Target, a beta-lactamase-inhibitor-like PepSY-like domain-containing protein from Sutterella megalosphaeroides (possibly one domain of it): MADAVPEVVRAYVQTTFGDIPRIEWDFDEDTNTFEADFELAGDREVELRIRPDGTLFSAKEDVPASEIPEYVKAAALKEIPGARILGANKLTDRTGTVLWDVGLRATNNGRFYRNVRIPEQQLKR

Binder, the starting nanobody of 114 residues: QVQLQESGGGLVQAGGSLRLSCAASGSISRFRTVGWYRQAPGKQREFVAISKRRRIDYAGSVKGRFTISRDNAKNTVYLQMNSLEPEDTAVYYCNVERGFDSYWGQGTQVTVSA

Predicted starting complex, target first:
């Protein structure tokens, strides 16, 4: 499987994330995309779908709470005031549009967990 | 597109066990995140269990009693529920996610009598 991955697709990962020692590769016939799955430091999972020409189809990246932009955290807390932010997934689509899927813990219903999806473009001036 | 159907719910006495199944209409091997959620009457839907590629997380109230698993060859997600309590009474929903794609089942009722 890894031997069939085009160089331009492998180069996308190296250019964007650096040298990654273990990448799990697969090919999705339905979307004609190569899937790259790997971890960054701190057990941060990354899931990429990349077209054969090396362009991004989609990305999903675990983001720890300390690395979530403050404007994203503020928007999430506006939805559920007083919640504790646990982390987020940063979702990027094929147009480069970013959606933040923020994980929150609210304690008002006995440890209720909720995800709040925040489109990044709606938060920028 | 994937359709999900839960089964295995029902009435059980406190202390009992149930195994929920979530059968998918197609392959779930590409869905890295699978999960179970539940909703009791008059309450918000709450997280129960999530299985990711390298991590499984449980809500604190079920940890040690419930076990999520999956069988990709059978396109099925499971929830083993042991030591059931009346507070576990709810409609249970399975969910699978891949990137932006998220699919939900119709739910199965679990009722735990004292």
């Amino acid at each position: 499987m890894a031997d069939a991955v085009p160089e331009v697709v492998r180069a996308y990962v190296q250019t964007t994330f650096g040298d990654i020692p273990r990448i799990e590769w697969d090919f999705d016939e339905d979307t004609n995309t190569f899937e790259a799955d790997f971890e960054l430091a701190g057990d941060r999972e990354v899931e990429l779908r990349i077209r054969p020409d090396g362009t991004l189809f989609s990305a999903k990246e675990d983001v720890p709470a300390s690395e979530i932009p403050e404007y994203v955290k503020a928007a999430a807390l506006k939805e559920i005031p007083g919640a504790r932010i646990l982390g987020a997934n940063k979702l990027t689509d094929r147009t480069g549009t970013v959606l933040w899927d923020v994980g929150l813990r609210a304690t008002n219903n006995g440890r209720f967990y909720r995800n709040v999806r925040i489109p990044e473009q709606q938060l920028k001036r | 597109q994937v359709q999900l159907q839960e089964s295995g719910g029902g009435l059980v006495q406190a202390g009992g066990s149930l195994r929920l199944s979530c059968a998918a209409s197609g392959s779930i091997s590409r869905f890295r995140t699978v999960g179970w959620y539940r909703q009791a009457p008059g309450k918000q839907r709450e997280f129960v269990a999530i299985s990711k590629r390298r991590r499984i997380d449980y809500a604190g109230s079920v940890k040690g009693r419930f076990t999520i698993s999956r069988d990709n060859a059978k396109n099925t997600v499971y929830l083993q529920m042991n030591s059931l309590e009346p507070e576990d009474t709810a409609v249970y929903y399975c969910n699978v996610e891949r990137g932006f794609d998220s699919y939900w089942g119709q739910g199965t009722q679990v009722t735990v009598s004292a």

Residues are numbered sequentially along each chain as shown. Both the structures and the outcomes below were computed, not measured, so every effect on binding is a prediction.

The site lies mostly on the target's strands and is strongly acidic: Glu24, Asp26, Asp28, Glu35, Asp37, Glu39, Glu45 and Glu47 all belong to it. Beside this patch lie Leu91, Thr92 and Asp93, and an edge formed by Phe112, Tyr113 and Arg114. In the starting model, the binder faced the acids with arginines: Arg30 and Arg32 from CDR1, Arg53 and Arg54 from CDR2, and Arg98 from CDR3. Binder Phe100 in CDR3 lay against Leu91, Thr92, Asp93 and Leu99, while framework residues Gln44, Glu46 and Phe47 covered the Phe112/Tyr113 edge.

## Step 1: Arg53Gln/Gly99Ala

The first step paired an edit in CDR2, Arg53Gln, with one in CDR3, Gly99Ala. Predicted affinity decreased, and the parent sequence stayed as it was. Arg53 had formed salt bridges with target Glu24 and Asp37, and the backbone of Gly99 had hydrogen-bonded to Glu47. The variant's model was too uncertain to show what replaced these contacts. Glutamine carries no charge to pair with the acids, which may have contributed, but the two edits were not separated.

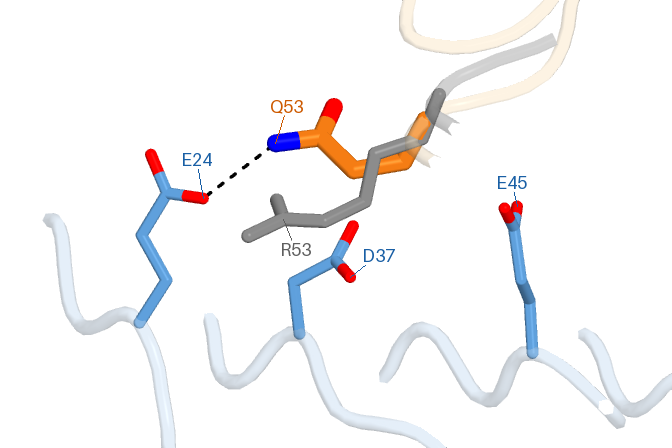
Close-up of Arg53Gln with target Glu24, Asp37 and Glu45; the old side chain is gray, the new one orange and the target's residues blue. Here and below, any dashes link polar atoms that lie close in one sampled model; the text counts only contacts that most of the models share.

## Step 2: Phe100Pro

Phe100Pro changed a single CDR3 residue. Predicted affinity increased by a large margin, and the edit was carried forward. Phe100 had packed against target Leu91, Thr92, Asp93 and Leu99. Pro100 kept Thr92 and Asp93, gave up both leucines and reached Ser58. Elsewhere, binder Thr33 gained a hydrogen bond to Lys60, and Gln44 gained one to Arg114. Proline's rigidity may have helped to hold the loop in place; the contacts alone do not account for so large a gain.

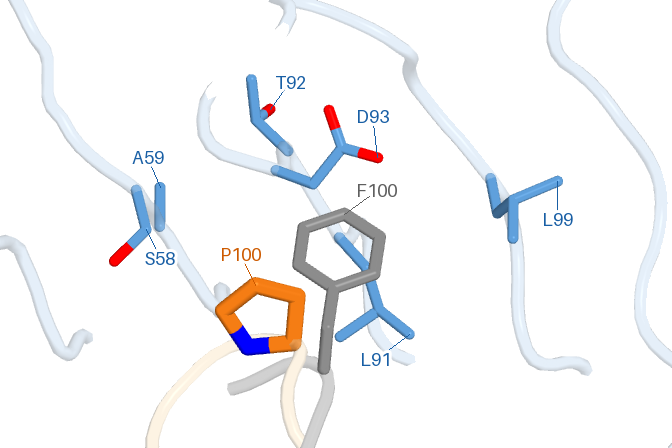
Close-up of Phe100Pro with target Ser58, Ala59, Leu91, Thr92, Asp93 and Leu99.

## Step 3: Arg32Trp

In CDR1, Arg32Trp exchanged a charged side chain for a large aromatic one. The result was a decrease in predicted affinity, so the edit was dropped. In the parent sequence, Arg32 made salt bridges with target Glu35 and Asp37 and packed against Asp37 and Glu47. Trp32 kept only the packing against Glu47. Arg53 picked up a salt bridge with Asp37 but lost one with Glu39. A likely reason is that tryptophan offered these acids neither a charge nor, in this model, a hydrogen bond.

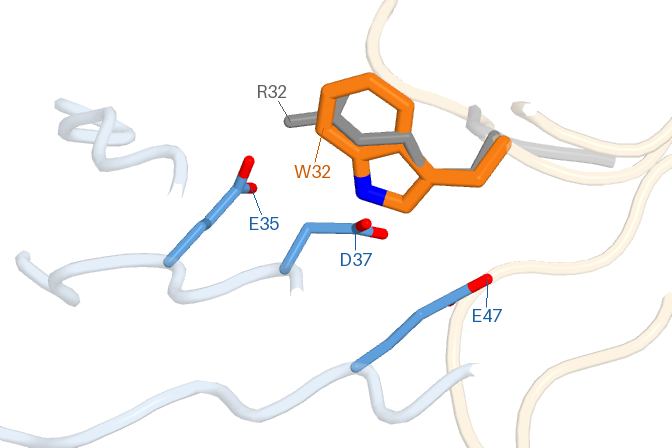
Close-up of Arg32Trp with target Glu35, Asp37 and Glu47.

## Step 4: Lys52Asn/Pro100Ser

This step joined Lys52Asn in CDR2 to Pro100Ser in CDR3. Predicted affinity decreased sharply, and neither edit was kept. Lys52 had paired with target Asp62 and rested against Glu45, while Pro100 had packed against Ser58, Thr92 and Asp93. No reliable arrangement emerged for the new side chains. Uncharged asparagine could not have kept the salt bridge with Asp62, which may explain part of the loss; how much each edit cost is unknown.

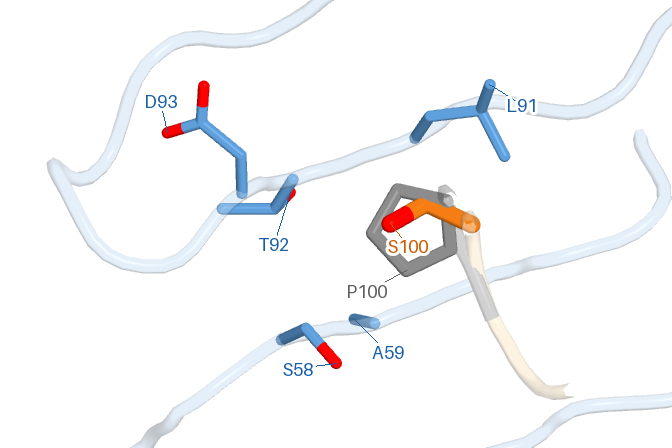
Close-up of Pro100Ser with target Ser58, Ala59, Leu91, Thr92 and Asp93.

## Step 5: Ala59Lys/Glu97Gly

Ala59Lys, at the end of CDR2, was combined with Glu97Gly in CDR3. Together they brought a large decrease in predicted affinity, and the parent sequence stood. Ala59 had been a small contact against target Tyr113. Glu97 had formed a salt bridge with Lys60, although it also sat near the like-charged Asp101 of the target. The variant's own placement was unclear. Glycine has no side chain with which to pair with Lys60, a plausible contributor, but Ala59Lys may have mattered as much.

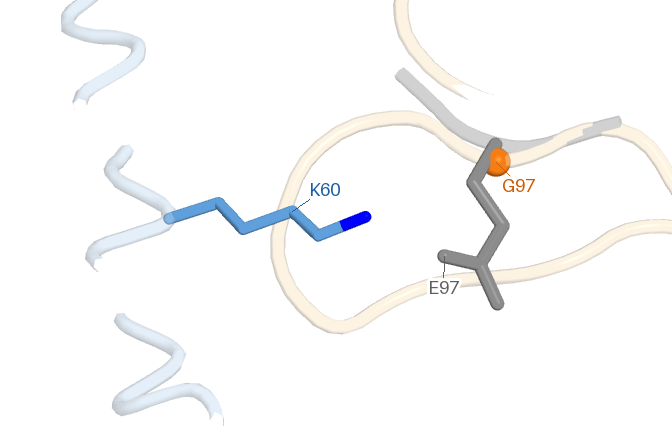
Close-up of Glu97Gly with target Lys60, the variant laid onto the earlier design's pose.

## Step 6: Gly99Asn/Asp101Asn

Two CDR3 residues became asparagine here, through Gly99Asn and Asp101Asn. Predicted affinity fell far below that of the parent sequence, which was retained. Gly99 had used its backbone to hydrogen-bond to target Glu47; binder Asp101 had only grazed Arg49. The model did not settle on new contacts for either asparagine. Since glycine has no side chain, the added bulk at position 99 may have been hard to fit, though the paired edit leaves this unproven.

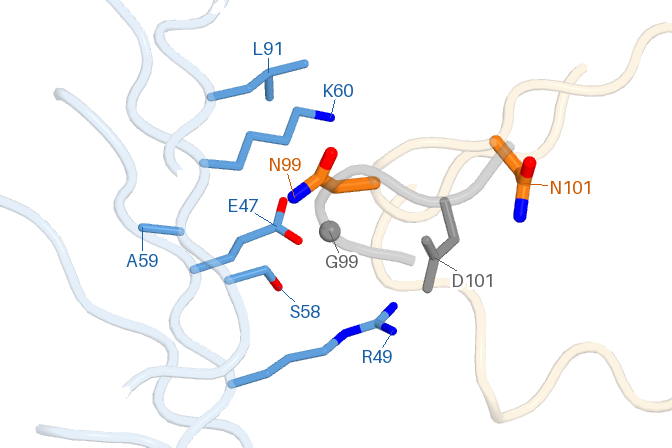
Close-up of Gly99Asn/Asp101Asn with target Glu47, Arg49, Ser58, Ala59, Lys60 and Leu91.

## Step 7: Arg55Trp/Asp101Pro

Arg55Trp in CDR2 came together with Asp101Pro in CDR3. The pair gave a large decrease in predicted affinity and went no further. Both original residues were marginal: Arg55 lay at the fringe of target Asp43 and Glu45, and binder Asp101 made slight contact with Arg49. With so little to lose at either position, and no dependable model of the variant, the contacts do not explain the size of the drop.

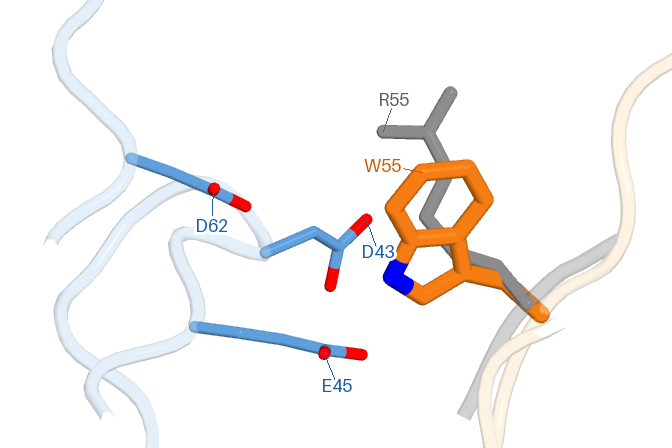
Close-up of Arg55Trp with target Asp43, Glu45 and Asp62, the variant laid onto the earlier design's pose.

## Step 8: Arg54Tyr/Asp57Asn

Both edits, Arg54Tyr and Asp57Asn, were in CDR2. Predicted affinity increased, and the pair entered the parent sequence. Arg54 had made a salt bridge with target Glu39 and a backbone hydrogen bond to Glu45. Tyr54 kept the backbone bond, packed against Glu24, Asp37, Phe38, Glu39 and Glu45, and added side-chain hydrogen bonds to Glu24 and to the backbone of Asp37 and Phe38. Position 57 had no steady target contact before or after. Tyrosine's mix of aromatic surface and polar hydroxyl probably suited this spot, but Asp57Asn was never tested alone.

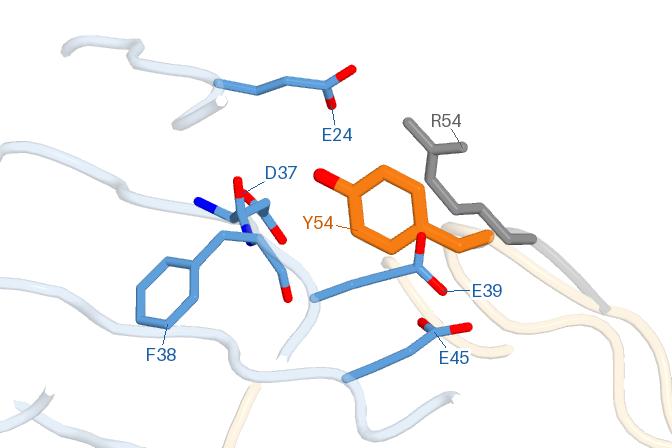
Close-up of Arg54Tyr with target Glu24, Asp37, Phe38, Glu39 and Glu45.

## Step 9: Arg30Lys/Tyr54Arg

Arg30Lys in CDR1 was tried with Tyr54Arg in CDR2, the latter restoring the starting residue. Predicted affinity decreased greatly, and the parent sequence was unchanged. Arg30 had formed salt bridges with target Asp26, Asp28 and Glu35; Lys30 kept only the one with Asp28. Arg54 retained packing against Glu39 and the backbone bond to Glu45, but lost the tyrosine's other contacts and lay near the target's like-charged Arg22. That loss of aromatic and polar contact may have weighed heavily, alongside whatever Arg30Lys cost.

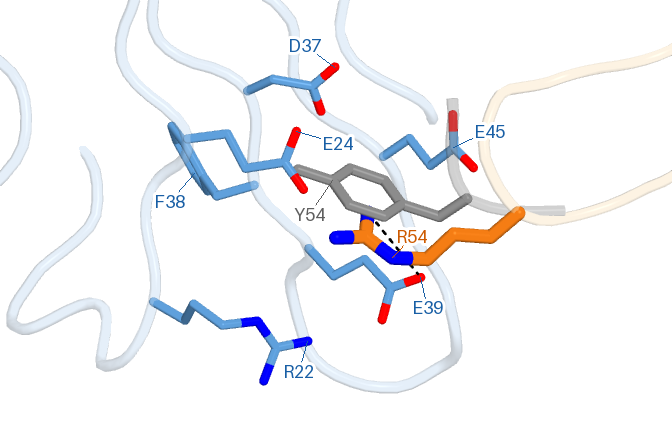
Close-up of Tyr54Arg with target Arg22, Glu24, Asp37, Phe38, Glu39 and Glu45.

## Step 10: Arg98Ser/Ser102His

Here the CDR3 edits were Arg98Ser and Ser102His. They led to a large decrease in predicted affinity and were not kept. Arg98 had made salt bridges with target Asp28 and Glu35 while packing against Arg49, a like-charged neighbor. Ser102 had touched Arg117 only lightly. The new side chains could not be placed with any certainty. Serine cannot replace arginine's charge, so the lost salt bridges are a reasonable suspect, though Ser102His could also have contributed.

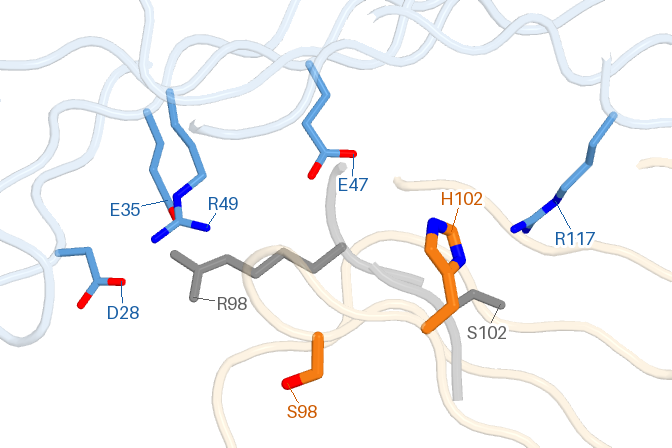
Close-up of Arg98Ser/Ser102His with target Asp28, Glu35, Glu47, Arg49 and Arg117, the variant laid onto the earlier design's pose.

## Step 11: Arg53Lys/Pro100Phe

Arg53Lys in CDR2 accompanied Pro100Phe in CDR3, which brought back the starting phenylalanine. Predicted affinity decreased, and the parent sequence remained. Lys53 reproduced all of Arg53's listed contacts: the salt bridge with target Glu24, packing against Asp37 and a backbone hydrogen bond to Glu45. Phe100 returned to Leu91, Thr92, Asp93 and Leu99 and left Ser58. Losing proline's rigidity may have been the greater cost, in line with Step 2, but the pairing does not settle it.

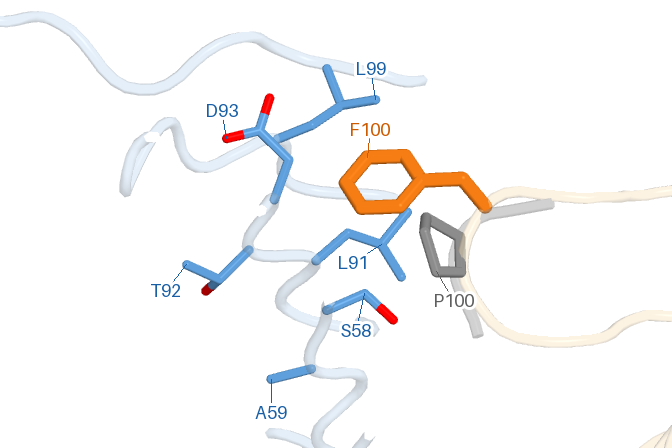
Close-up of Pro100Phe with target Ser58, Ala59, Leu91, Thr92, Asp93 and Leu99.

## Step 12: Tyr54Arg/Pro100Phe

Tyr54Arg and Pro100Phe put the starting residues back at both positions. The predicted affinity dropped by a large margin, leaving the parent sequence in place. Arg54 kept only its packing against target Glu39, without the tyrosine's hydrogen bonds. Phe100 again lay against the two leucines, Thr92 and Asp93. Nearby, Arg53 and Arg55 each lost a backbone hydrogen bond to Glu45. The lost polar contacts in CDR2 probably contributed, although the step cannot divide the cost between the edits.

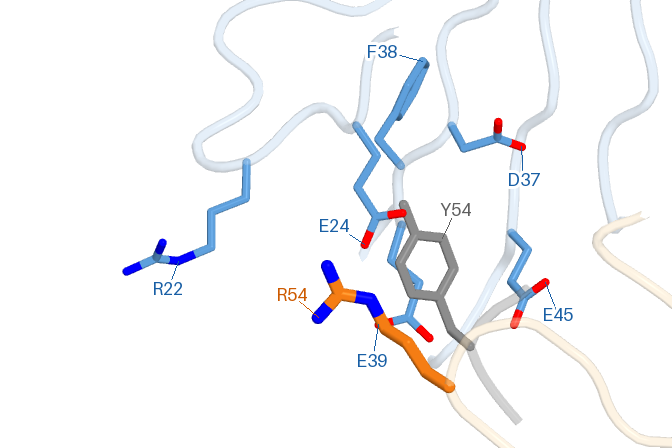
Close-up of Tyr54Arg with target Arg22, Glu24, Asp37, Phe38, Glu39 and Glu45.

## Step 13: Ile56Thr

Ile56Thr swapped a greasy CDR2 side chain for a smaller polar one. Predicted affinity stayed about the same, and the edit was not adopted. Neither Ile56 nor Thr56 had a steady contact with the target, which fits the flat result. The model did show Arg55 gaining a salt bridge with target Glu39, yet no clear benefit followed.

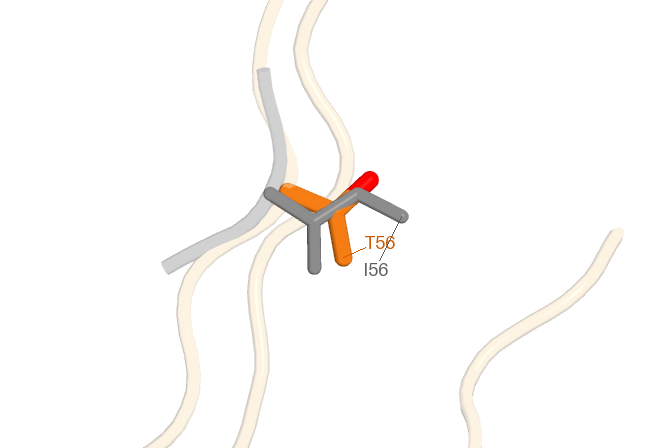
Close-up of Ile56Thr, with no target residue close enough to be drawn.

## Step 14: Gly99Tyr

Gly99Tyr placed a large aromatic side chain in CDR3, with no other edit. Predicted affinity decreased, so glycine was retained. The backbone bond from position 99 to target Glu47 gave way to backbone bonds to Arg49 and Ser58, and Tyr99 packed against Ser58, Lys60 and Leu91. The whole binder shifted in the model: Arg30 lost its salt bridge with Asp26, and Arg32 lost its own with Glu35. The likeliest reading is that tyrosine was too bulky for glycine's place.

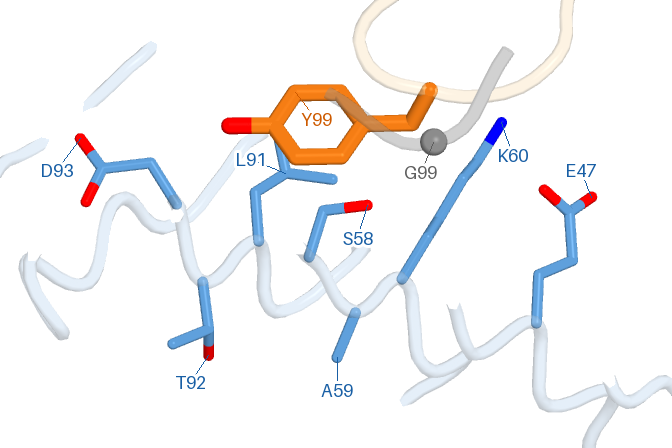
Close-up of Gly99Tyr with target Glu47, Ser58, Ala59, Lys60, Leu91, Thr92 and Asp93.

## Step 15: Arg30Lys/Tyr54Leu

Arg30Lys returned, this time beside Tyr54Leu. Predicted affinity decreased, and both edits were set aside. Lys30 had a single salt bridge, with target Asp30, in place of Arg30's links to Asp26, Asp28 and Glu35. Leu54 still packed against Glu39 and Glu45 and kept the backbone bond to Glu45, but the side-chain hydrogen bonds were gone. Leucine has no polar group to make them, which may account for part of the loss.

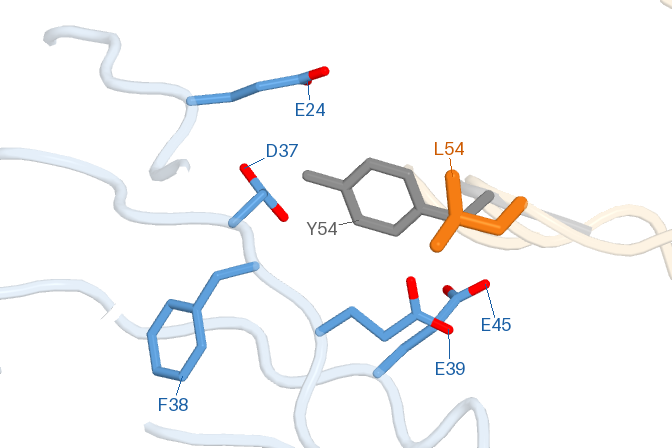
Close-up of Tyr54Leu with target Glu24, Asp37, Phe38, Glu39 and Glu45.

## Step 16: Ser102Thr

Ser102Thr was a conservative edit in CDR3, adding one methyl group. It left predicted affinity about the same, and the parent sequence kept its serine. Both residues made only light contact with target Arg117. So small a change at the margin of the interface would be expected to matter little.

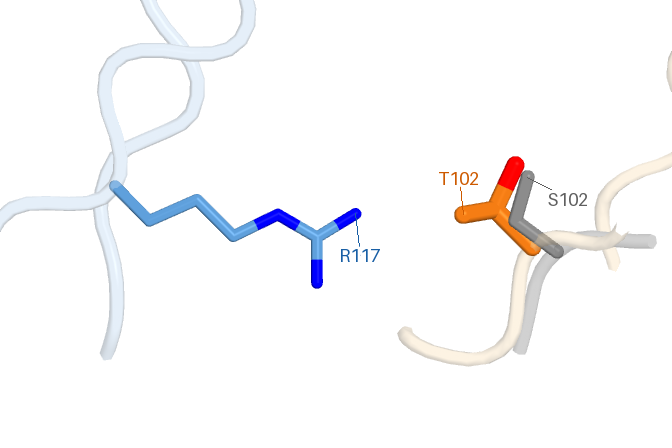
Close-up of Ser102Thr with target Arg117.

## Step 17: Arg32Asn/Arg55Ser

Arg32Asn in CDR1 and Arg55Ser in CDR2 replaced two arginines with small polar residues. Predicted affinity increased, and both edits were carried forward. Arg32's salt bridges with target Glu35 and Asp37 gave way to hydrogen bonds from Asn32 to Asp37 and Glu47. Ser55 kept the backbone bond to Glu45 and added a side-chain one, while giving up packing against Asp43. Arg53 gained a salt bridge with Asp37; Arg30 lost one with Glu35. Small polar groups may satisfy these acids without a full charge, but the edits' shares are unknown.

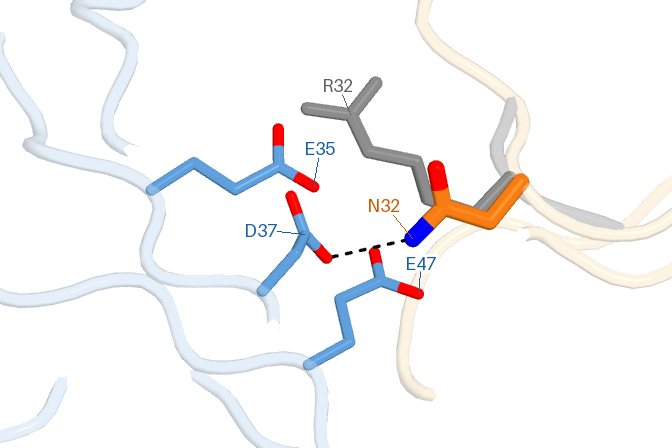
Close-up of Arg32Asn with target Glu35, Asp37 and Glu47.

## The final design

This last parent sequence was the best overall, with a predicted affinity far above that of the starting design. It carried Arg32Asn, Arg54Tyr, Arg55Ser, Asp57Asn and Phe100Pro.

Final nanobody: QVQLQESGGGLVQAGGSLRLSCAASGSISRFNTVGWYRQAPGKQREFVAISKRYSINYAGSVKGRFTISRDNAKNTVYLQMNSLEPEDTAVYYCNVERGPDSYWGQGTQVTVSA

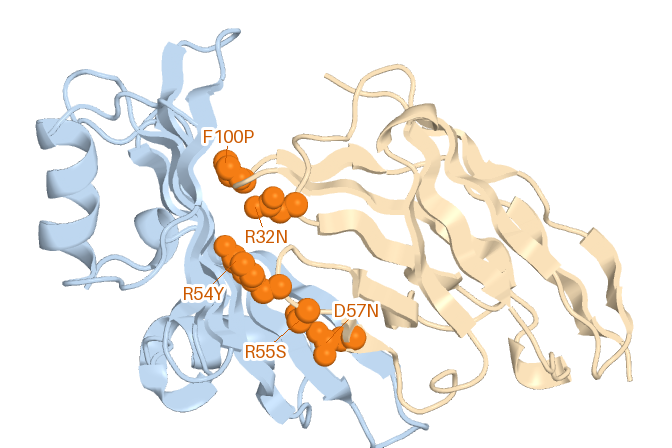
The whole final complex, with the target pale blue, the binder pale orange and the side chains that differ from the start shown as orange spheres.

## What this target wants from a binder

The predictions favor a binder that meets the acidic strands with a few well-placed basic residues and fills the space between them with polar or aromatic ones. In the final model, Arg30, Arg53 and Arg98 carried salt bridges to the acids, and Lys52 paired with target Asp62. Edits that removed charge at 52, 53 or 98 all fared worse, but always with a partner edit, so their individual weight is uncertain. Lysine at 30 or 53 was likewise tested only in pairs.

More arginine was not always better. At position 54, tyrosine was favored over arginine and leucine, though never in isolation. At 32, asparagine did well alongside Arg55Ser, whereas tryptophan alone did not: a side chain there should be able to bond with Asp37 and Glu47.

In CDR3, the clearest preferences are proline at 100, favored strongly over phenylalanine in a single edit, and glycine at 99, where tyrosine alone was unfavorable. Glu97 is worth keeping opposite target Lys60, with the caution that its loss was tested only beside Ala59Lys. Positions 56 and 102 tolerated Ile56Thr and Ser102Thr, so they offer room for change but little expected gain.